Design review of a minibinder against a Staphylococcaceae DUF1643 domain-containing protein

The starting design was a helical minibinder of 80 residues that lay across a site made mostly of loops on the target, a DUF1643 domain-containing protein from Staphylococcaceae. Every structure and binding outcome described here was computed rather than measured.

Target sequence: MKSLKSVLRSEGIFSEDDVHRLSLKKTWNTKQPMVTVITKYPRFEGGVKIDLTTQLIVNNASEMGYGGVYLMNLFTNVNINDAVDDIEVLTHEDADNYLLKAIEDSNDIILAWGSSSSKITSHRIEEVHHLLKDFSDKVKMLMNPSTKKISHPLNPKSRSFWMVEQLKELQKET

Starting binder: MSVDELIDYIEKGGGLTLEEYKEILRKFSLEELEEFSIFFDRAEEENKLPEALGNLTEEELDELQDAAYDLIEIKSNKQQ

Modelled complex:
């Protein structure tokens, strides 16, 4: 008989008031590369509990050959209510610094923030695209095979088999 | 409007705009959003959406589905 042992290490960085999740790093194989996955809204993760979105991201990143993931977000506030339309409420002032740190430590960056939009979401996406310009050769998207647009991990068409495509638009900006 | 009333409206041929559907979803509880997402996913798999939501494009249907997931994620944090 044979025992197999594994470790899933998690490190979350939260603002001092616990309102913002600035990054979440999960690692399971230090001999394989990291990937950054950028979704729209963070989940509050209190340690052991793993939400379905995080589970799908980790399982798919592992299937793709990565040894760890940075779970990053367009917005950092974990206490959003339905009526928020203020970028300074949604996004911590240090959010881009932590996003850049994750990107620099990753072989690839996968955009997975879905297709639902608003003026504030579109503005934040533009800010993130500006940050990504220097890393465009690493930027990919989780593709919805029906619409060819960036998908949400919970979408059934993208949930269990990730179609990941290079995002060439960033490479051709003038 | 409750999630059961919205589902009945859709099954009878619907006809709201994307933004009108999204406004209704914003008022739903987490449990109602989960029920709507299950209904929507099943109806799409069974190809029953063309009658009810045929006024929406494929891109608008995807956006509506993702809007429900966004709201589920936001409201899930508040339950803790």
């Amino acid at each position: 008989m044979k025992s197999l042992k594994s470790v899933l290490r998690s490190e979350g960085i939260f603002s001092e008031d616990d309102v913002h999740r600035l990054s979440l790093k999960k690692t399971w194989n230090t001999k394989q590369p990291m990937v950054t996955v950028i979704t729209k809204y963070p989940r509050f993760e209190g340690g052991v509990k793993i939400d379905l979105t995080t589970q799908l991201i980790v399982n798919n990143a592992s299937e793709m050959g990565y040894g760890g993931v940075y779970l990053m977000n367009l917005f950092t506030n974990v206490n959003i209510n339905d009526a928020v339309d203020d970028i300074e409420v949604l996004t911590h002032e240090d959010a881009d610094n932590y996003l850049l740190k994750a990107i620099e430590d990753s072989n690839d960056i996968i955009l997975a923030w879905g297709s639902s939009s608003s003026k504030i979401t579109s503005h934040r996406i533009e800010e993130v695209h500006h940050l990504l310009k220097d890393f465009s050769d690493k930027v990919k998207m989780l593709m919805n095979p029906s619409t060819k647009k960036i998908s949400h991990p919970l979408n059934p068409k993208s949930r269990s088999f990730w179609m990941v495509e290079q995002l060439k638009e960033l490479q051709k900006e003038t | 409007m409750s999630v059961d009333e919205l589902i009945d409206y859709i099954e009878k041929g619907g006809g709201l705009t994307l933004e009108e559907y999204k406004e209704i979803l914003r008022k739903f509880s987490l449990e109602e959003l989960e029920e709507f997402s299950i209904f929507f996913d099943r109806a799409e798999e069974e190809n029953k959406l063309p009658e009810a939501l045929g006024n929406l494009t494929e891109e608008e249907l995807d956006e509506l589905q993702d809007a429900a997931y966004d709201l589920i994620e936001i409201k899930s944090n508040k339950q803790q």

The binder's fifth helix made most of the interface. Near its beginning, Asp62, Gln65 and Asp66 formed hydrogen bonds in the area of the target's Ser115 and Asn155. Midway along, Tyr69 rested against target residues His152, Leu154, Asn155 and Pro156, Asp70 paired with the target's Lys40, and Glu73 bonded to its Thr53 and His152. Near the end, Ile74 lay against the target's Tyr41 and Ile80, and Asn77 bonded to the target backbone at Pro42, Phe44 and Val78. This design was the first baseline, the best so far against which a variant was compared.

R26E+E63A reduced predicted binding. The binder's Glu63 had rested on the target's Ser116, whereas Ala63 only grazed Ser115, and neighbouring Asp62 and Asp66 lost hydrogen bonds. Glu26 settled against the target's Ala83, but brought a negative charge near its Asp82. Either swap could have been responsible, and neither was kept.

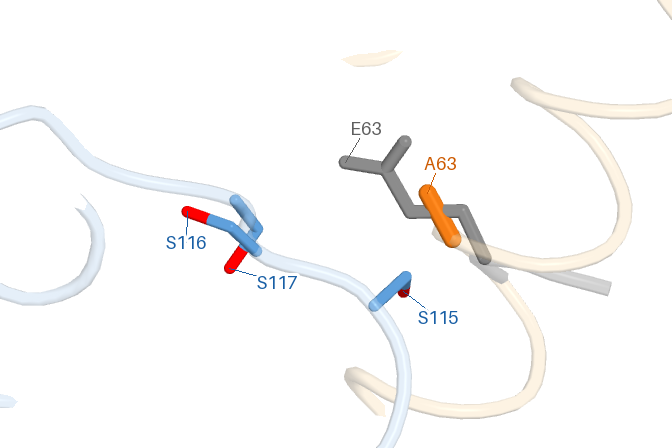
E63A beside the target's Ser115, Ser116 and Ser117, with the old side chain in gray, the new one in orange and target residues in blue. Only one of the repeated predictions is pictured each time, with dashes for its possible hydrogen bonds; the text follows the consensus of the predictions, so the two can differ.

D70S+N77R was far less likely to bind, by the model, which could not place the binder with confidence. Serine gave up the charge that had paired Asp70 with the target's Lys40. Arginine replaced a compact, backbone-binding amide with a long positive side chain beside the target's Arg43, so both swaps were plausible causes.

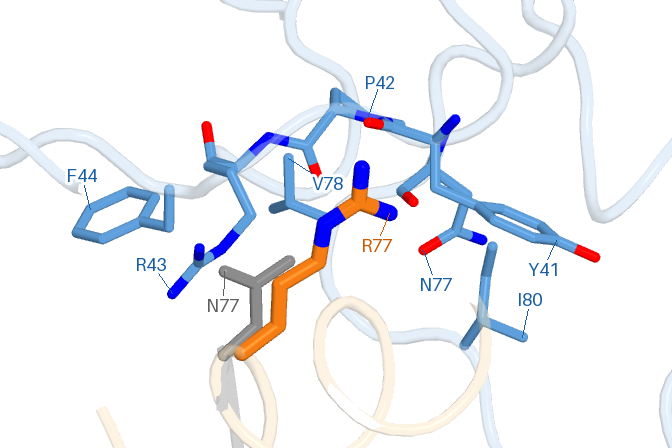
N77R laid onto the earlier design's pose, with target residues including Pro42, Arg43, Phe44 and Val78.

I38R+S76G ranked better and became the baseline. Binder position 38 had no consistent contact before or after, and position 76 only brushed the target's Arg43 as either serine or glycine. Asp66 even lost its bond to the target's Asn155, and Tyr69 its contact with Pro156. The contacts did not explain the gain.

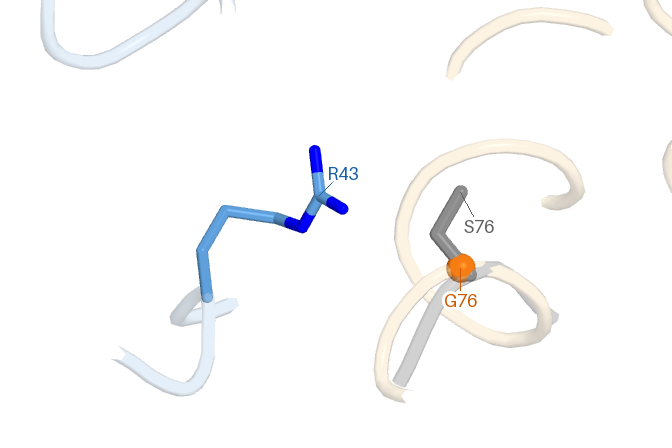
S76G next to the target's Arg43.

Y69F+E73N left predicted binding about the same, and the baseline stayed. Phe69 covered the target's His152, Leu154 and Asn155 as tyrosine had, suggesting that the ring mattered more than the hydroxyl. Asn73 lost the bond to His152 but kept the one to Thr53 and added hydrogen bonds to Arg43, so a neutral polar group appeared workable there.

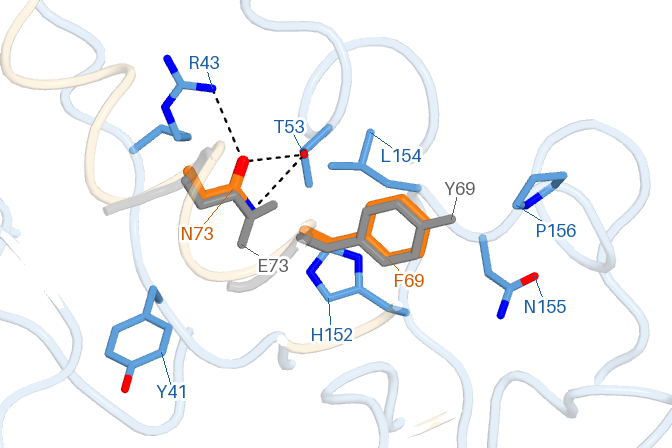
Y69F and E73N among target residues including Arg43, Thr53, His152, Leu154 and Asn155.

With E73F+N77F, predicted affinity fell sharply and no reliable pose emerged. Glu73 had bonded to the target's Thr53 and His152, and Asn77 to Arg43 and the surrounding backbone. Phenylalanine side chains could make none of those bonds, and their bulk may also have crowded the loop.

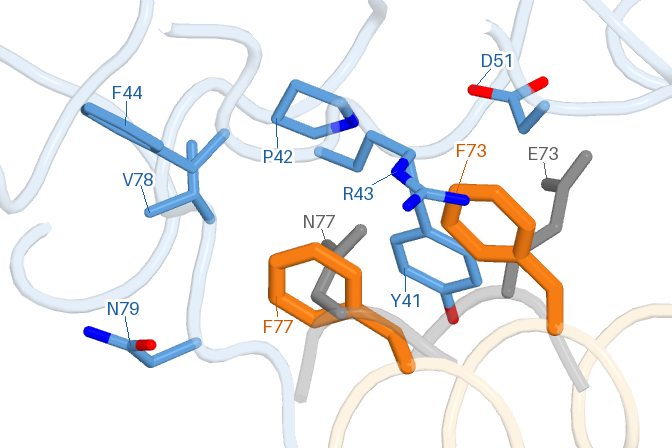
E73F and N77F near the target's Tyr41, Pro42, Arg43, Phe44 and Val78.

D62N+I74E ranked far worse, with the binder's placement uncertain. Asp62 had bonded to the target's Ser115 and Asn144, something asparagine could in principle still do. The more drastic chemical change was at position 74, where a charge replaced a hydrophobic side chain lying on the target's Tyr41 and Ile80. That was a likely liability, though it was not tested alone.

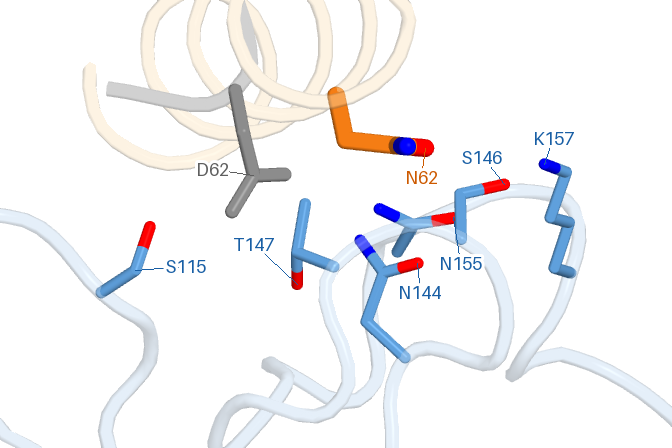
D62N with target residues including Ser115, Asn144, Thr147 and Asn155.

D62A+E63Y made predicted binding much stronger, and both swaps were carried forward. Ala62 gave up the hydrogen bonds to the target's Ser115 and Asn144, which were evidently dispensable in this combination. Glu63 had only skimmed the target's serine loop in the baseline, but Tyr63 lay against Ser116 and bonded to the backbone of Ser117. The binder's Glu58 also gained a salt bridge to Lys157, and Asp66 recovered its bond to Asn155. The ring's broader contact may have helped, as may thinning out a crowded group of acids on the helix.

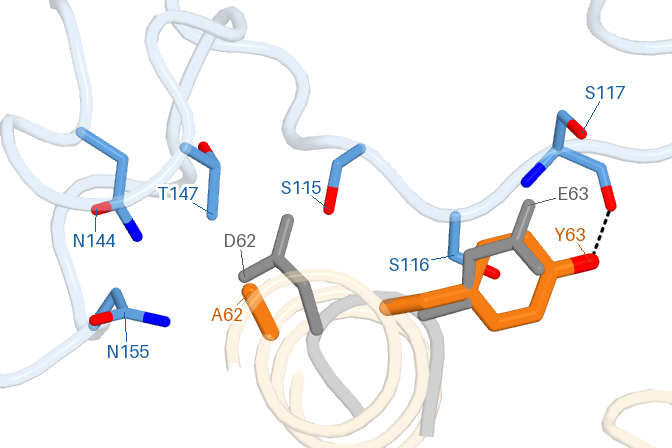
D62A and E63Y beside the target's Ser115, Ser116, Ser117, Asn144, Thr147 and Asn155.

For E58L+N77L, predicted binding was greatly reduced. Leu58 lost glutamate's bonds to the target's Ser146 and Lys157 and hardly reached Thr147. Leu77 still touched Arg43 but made none of asparagine's hydrogen bonds. Since leucine is close to asparagine in size, this suggested that filling the space was not enough, although the loss at position 58 clouded the comparison.

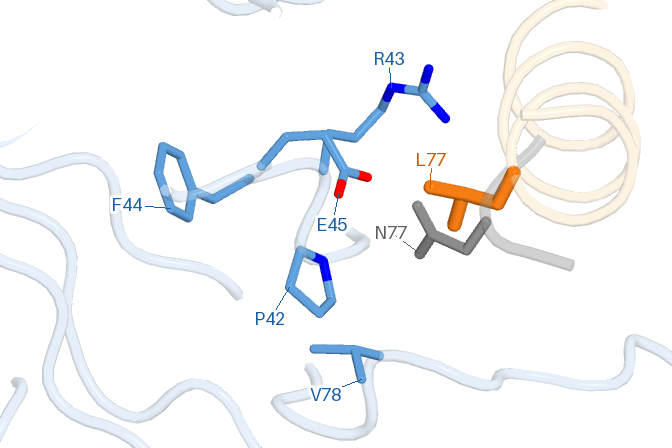
N77L against target residues including Pro42, Arg43, Phe44 and Val78.

Predicted affinity rose with L49M+L53F+K75R, which became the new baseline. Met49 only brushed the target's Lys157, as leucine had, and position 53 stayed out of steady contact. The clearest change was at binder position 75, where lysine had scarcely met the target's Asp82 and arginine formed a salt bridge with it. Arginine's broad charged head suits a carboxylate, but the other swaps may have contributed through the binder's own packing.

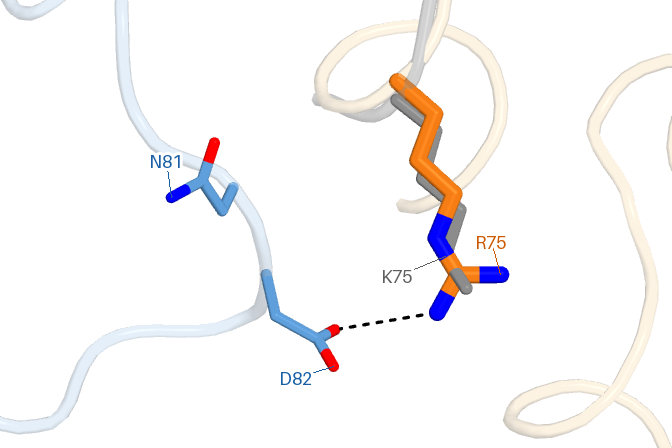
K75R beside the target's Asn81 and Asp82.

E73Q+N77F ranked far below the baseline and yielded no trustworthy pose. Glutamine preserved the length of Glu73 and could in principle still bond to the target's Thr53 and His152. Because a neutral amide had been tolerated at position 73 earlier, suspicion fell mainly on Phe77, which could not reproduce asparagine's bonds to the target backbone.

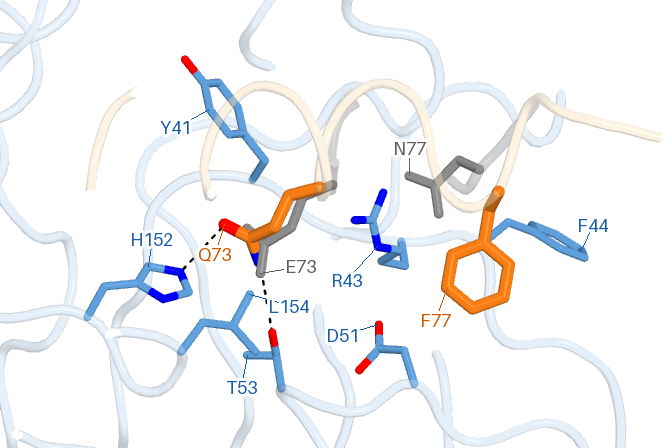
E73Q and N77F among target residues including Arg43, Phe44, Thr53 and His152.

R26K+D41M left predicted binding essentially unchanged and was not adopted. Lys26 lost a marginal contact with the target's Asp82. Met41 exchanged a salt bridge to the target's Arg159 for packing against Pro156 and Arg159, and the binder's Phe40 also reached Pro156. Nonpolar contact seemed able to stand in for the charge pair at this edge.

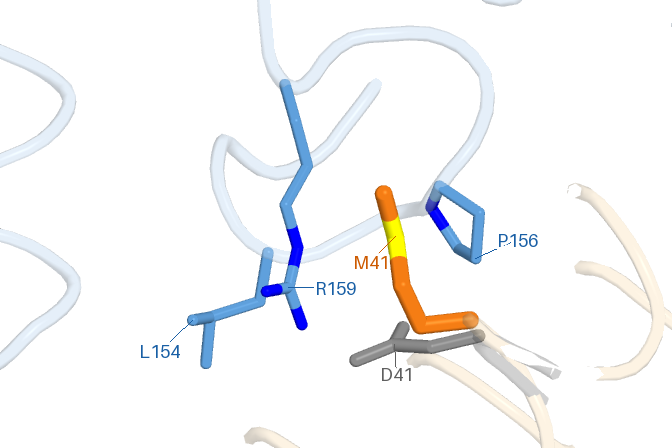
D41M near the target's Leu154, Pro156 and Arg159.

Predicted binding was far weaker for E58M+Y63D+Y69L. Met58 made only glancing contact where glutamate had rested on the target's Ser146. Asp63 bonded to Ser116 but no longer spanned Ser115 to Ser117 as tyrosine had. Leu69 still touched the target's His152, Leu154 and Asn155, without tyrosine's bond to the Leu154 backbone. Losing both aromatic surfaces was a plausible cause, though the three effects could not be separated.

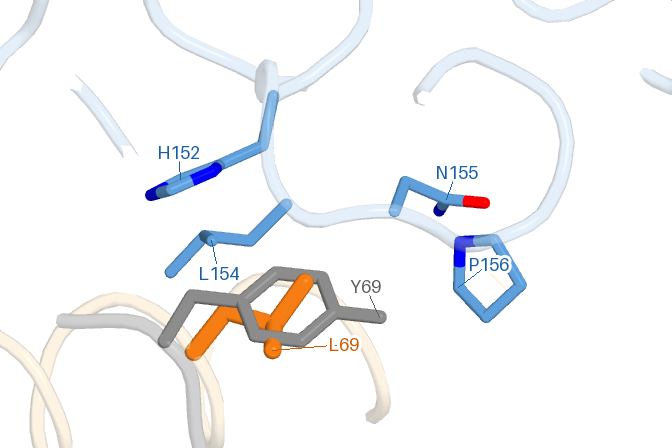
Y69L against the target's His152, Leu154, Asn155 and Pro156.

K48F+Q65E+N77R was much less likely to bind, by the model, and its pose was unresolved. The binder's Lys48 had made no lasting contact, while Gln65 had bonded to the target's Asn155. Arg77 again displaced the amide that held the backbone around Arg43, consistent with the earlier losses at that position, although the added charge at 65 may also have hurt.

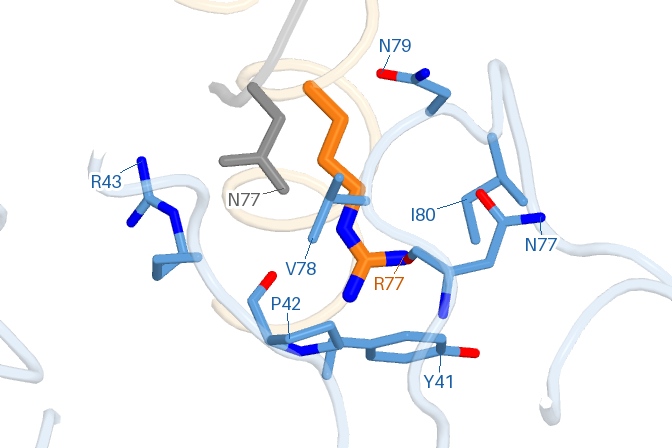
N77R laid onto the earlier design's pose, with target residues including Tyr41, Pro42, Arg43 and Val78.

M49V+Q80W ranked worse. Val49 lost a faint contact with the target's Lys157. At the binder's tail, Gln80 had rested on the target's Phe44, but Trp80 found no stable partner, so the larger ring brought no aromatic pairing. The binder's Tyr63 also lost its packing on Ser116.

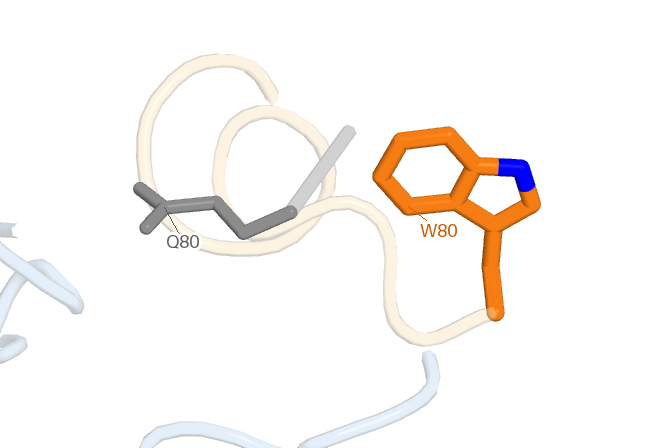
Q80W, with the old binder laid onto the new pose and no target residue close enough to be drawn.

D66E+I72E+E73M lowered predicted affinity steeply, leaving no dependable placement. Asp66 had fitted against the target's Gly114 and bonded to Ser115, including its backbone, an arrangement that a longer acid might overshoot. Met73 lacked a polar group for the target's Thr53 and His152. Ile72 had no regular target contact, so any effect of that swap may have been on the binder itself.

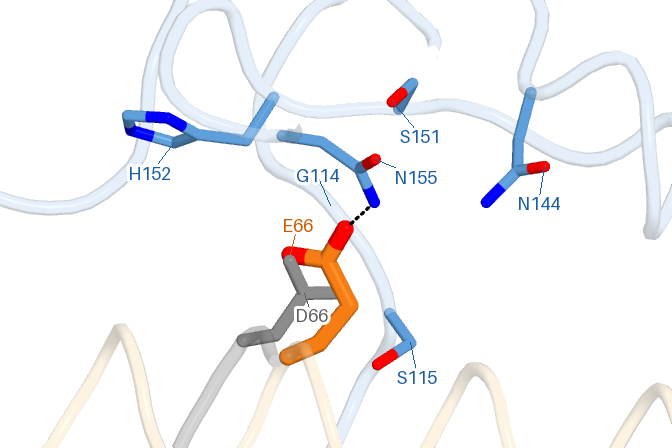
D66E among target residues including Gly114, Ser115, His152 and Asn155.

With E44K+R75K, predicted binding was weaker. The binder's Lys44 still touched the target's Pro156, but the charge reversal removed the salt bridge to Lys157. Returning position 75 to lysine removed the one to Asp82. This agreed with the earlier case for arginine, without isolating it.

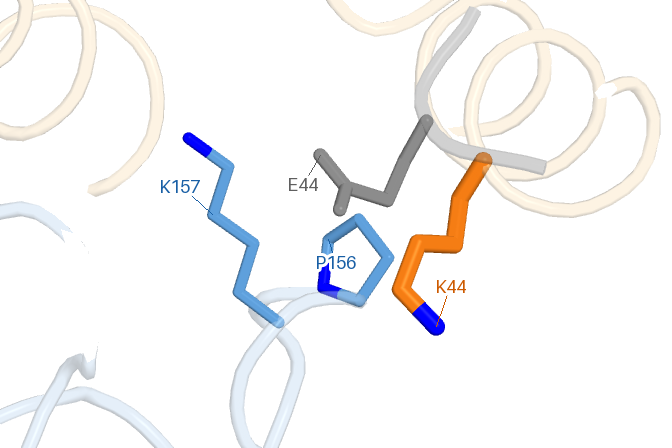
E44K beside the target's Pro156 and Lys157.

E73D+Q80M ranked about level with the baseline and did not replace it. The shorter Asp73 kept the bonds to the target's Thr53 and His152 and added a salt bridge to Arg43, while the binder's Asn77 lost its own bond to that arginine. Met80 kept the contact with the target's Phe44 and also reached Asp18. The gains and losses apparently balanced.

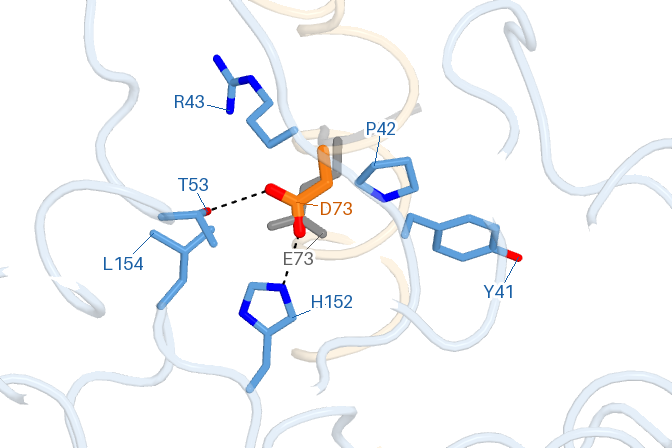
E73D among target residues including Arg43, Thr53 and His152.

The best design overall combined I38R+S76G, D62A+E63Y and L49M+L53F+K75R. It ranked far better than the start, and its interface was predicted with confidence.

Final binder: MSVDELIDYIEKGGGLTLEEYKEILRKFSLEELEEFSRFFDRAEEENKMPEAFGNLTEEELAYLQDAAYDLIEIRGNKQQ

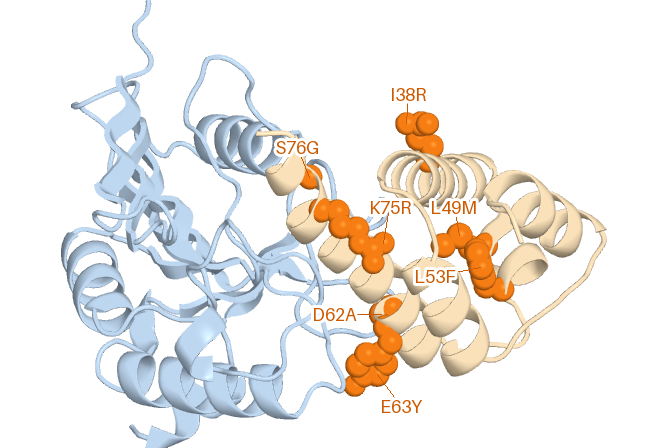
The whole final complex, with the target in pale blue, the binder in pale orange and the side chains that differ from the start as orange spheres.

The predictions favored a helix with polar side chains matched to the target's loops, though swaps always came in groups and each assignment remains an inference. The most consistent preference was for the binder's Asn77 against the backbone of the target's Pro42 and Phe44, as every variant with arginine, phenylalanine or leucine there ranked far worse. Position 73 suited a hydrogen-bonding group facing the target's Thr53 and Arg43, with glutamate, aspartate and asparagine performing similarly. The binder's Asp66 at Ser115, Asp70 at Lys40 and hydrophobic Ile74 at Tyr41 and Ile80 looked worth preserving, each on the evidence of a single variant.

The predictions also favored aromatic rings at two binder positions: tyrosine at 63 over the target's serine loop, paired with alanine at 62, and tyrosine or phenylalanine at 69 over His152 and Leu154. At the edges they leaned toward Arg75 for the target's Asp82 and Glu44 for its Lys157, while binder positions 41 and 80 accepted methionine. They argued against replacing the polar side chains at 58, 73 and 77 with hydrophobic ones, putting a charge at 74, or facing the target's lysines and arginines with more positive charge.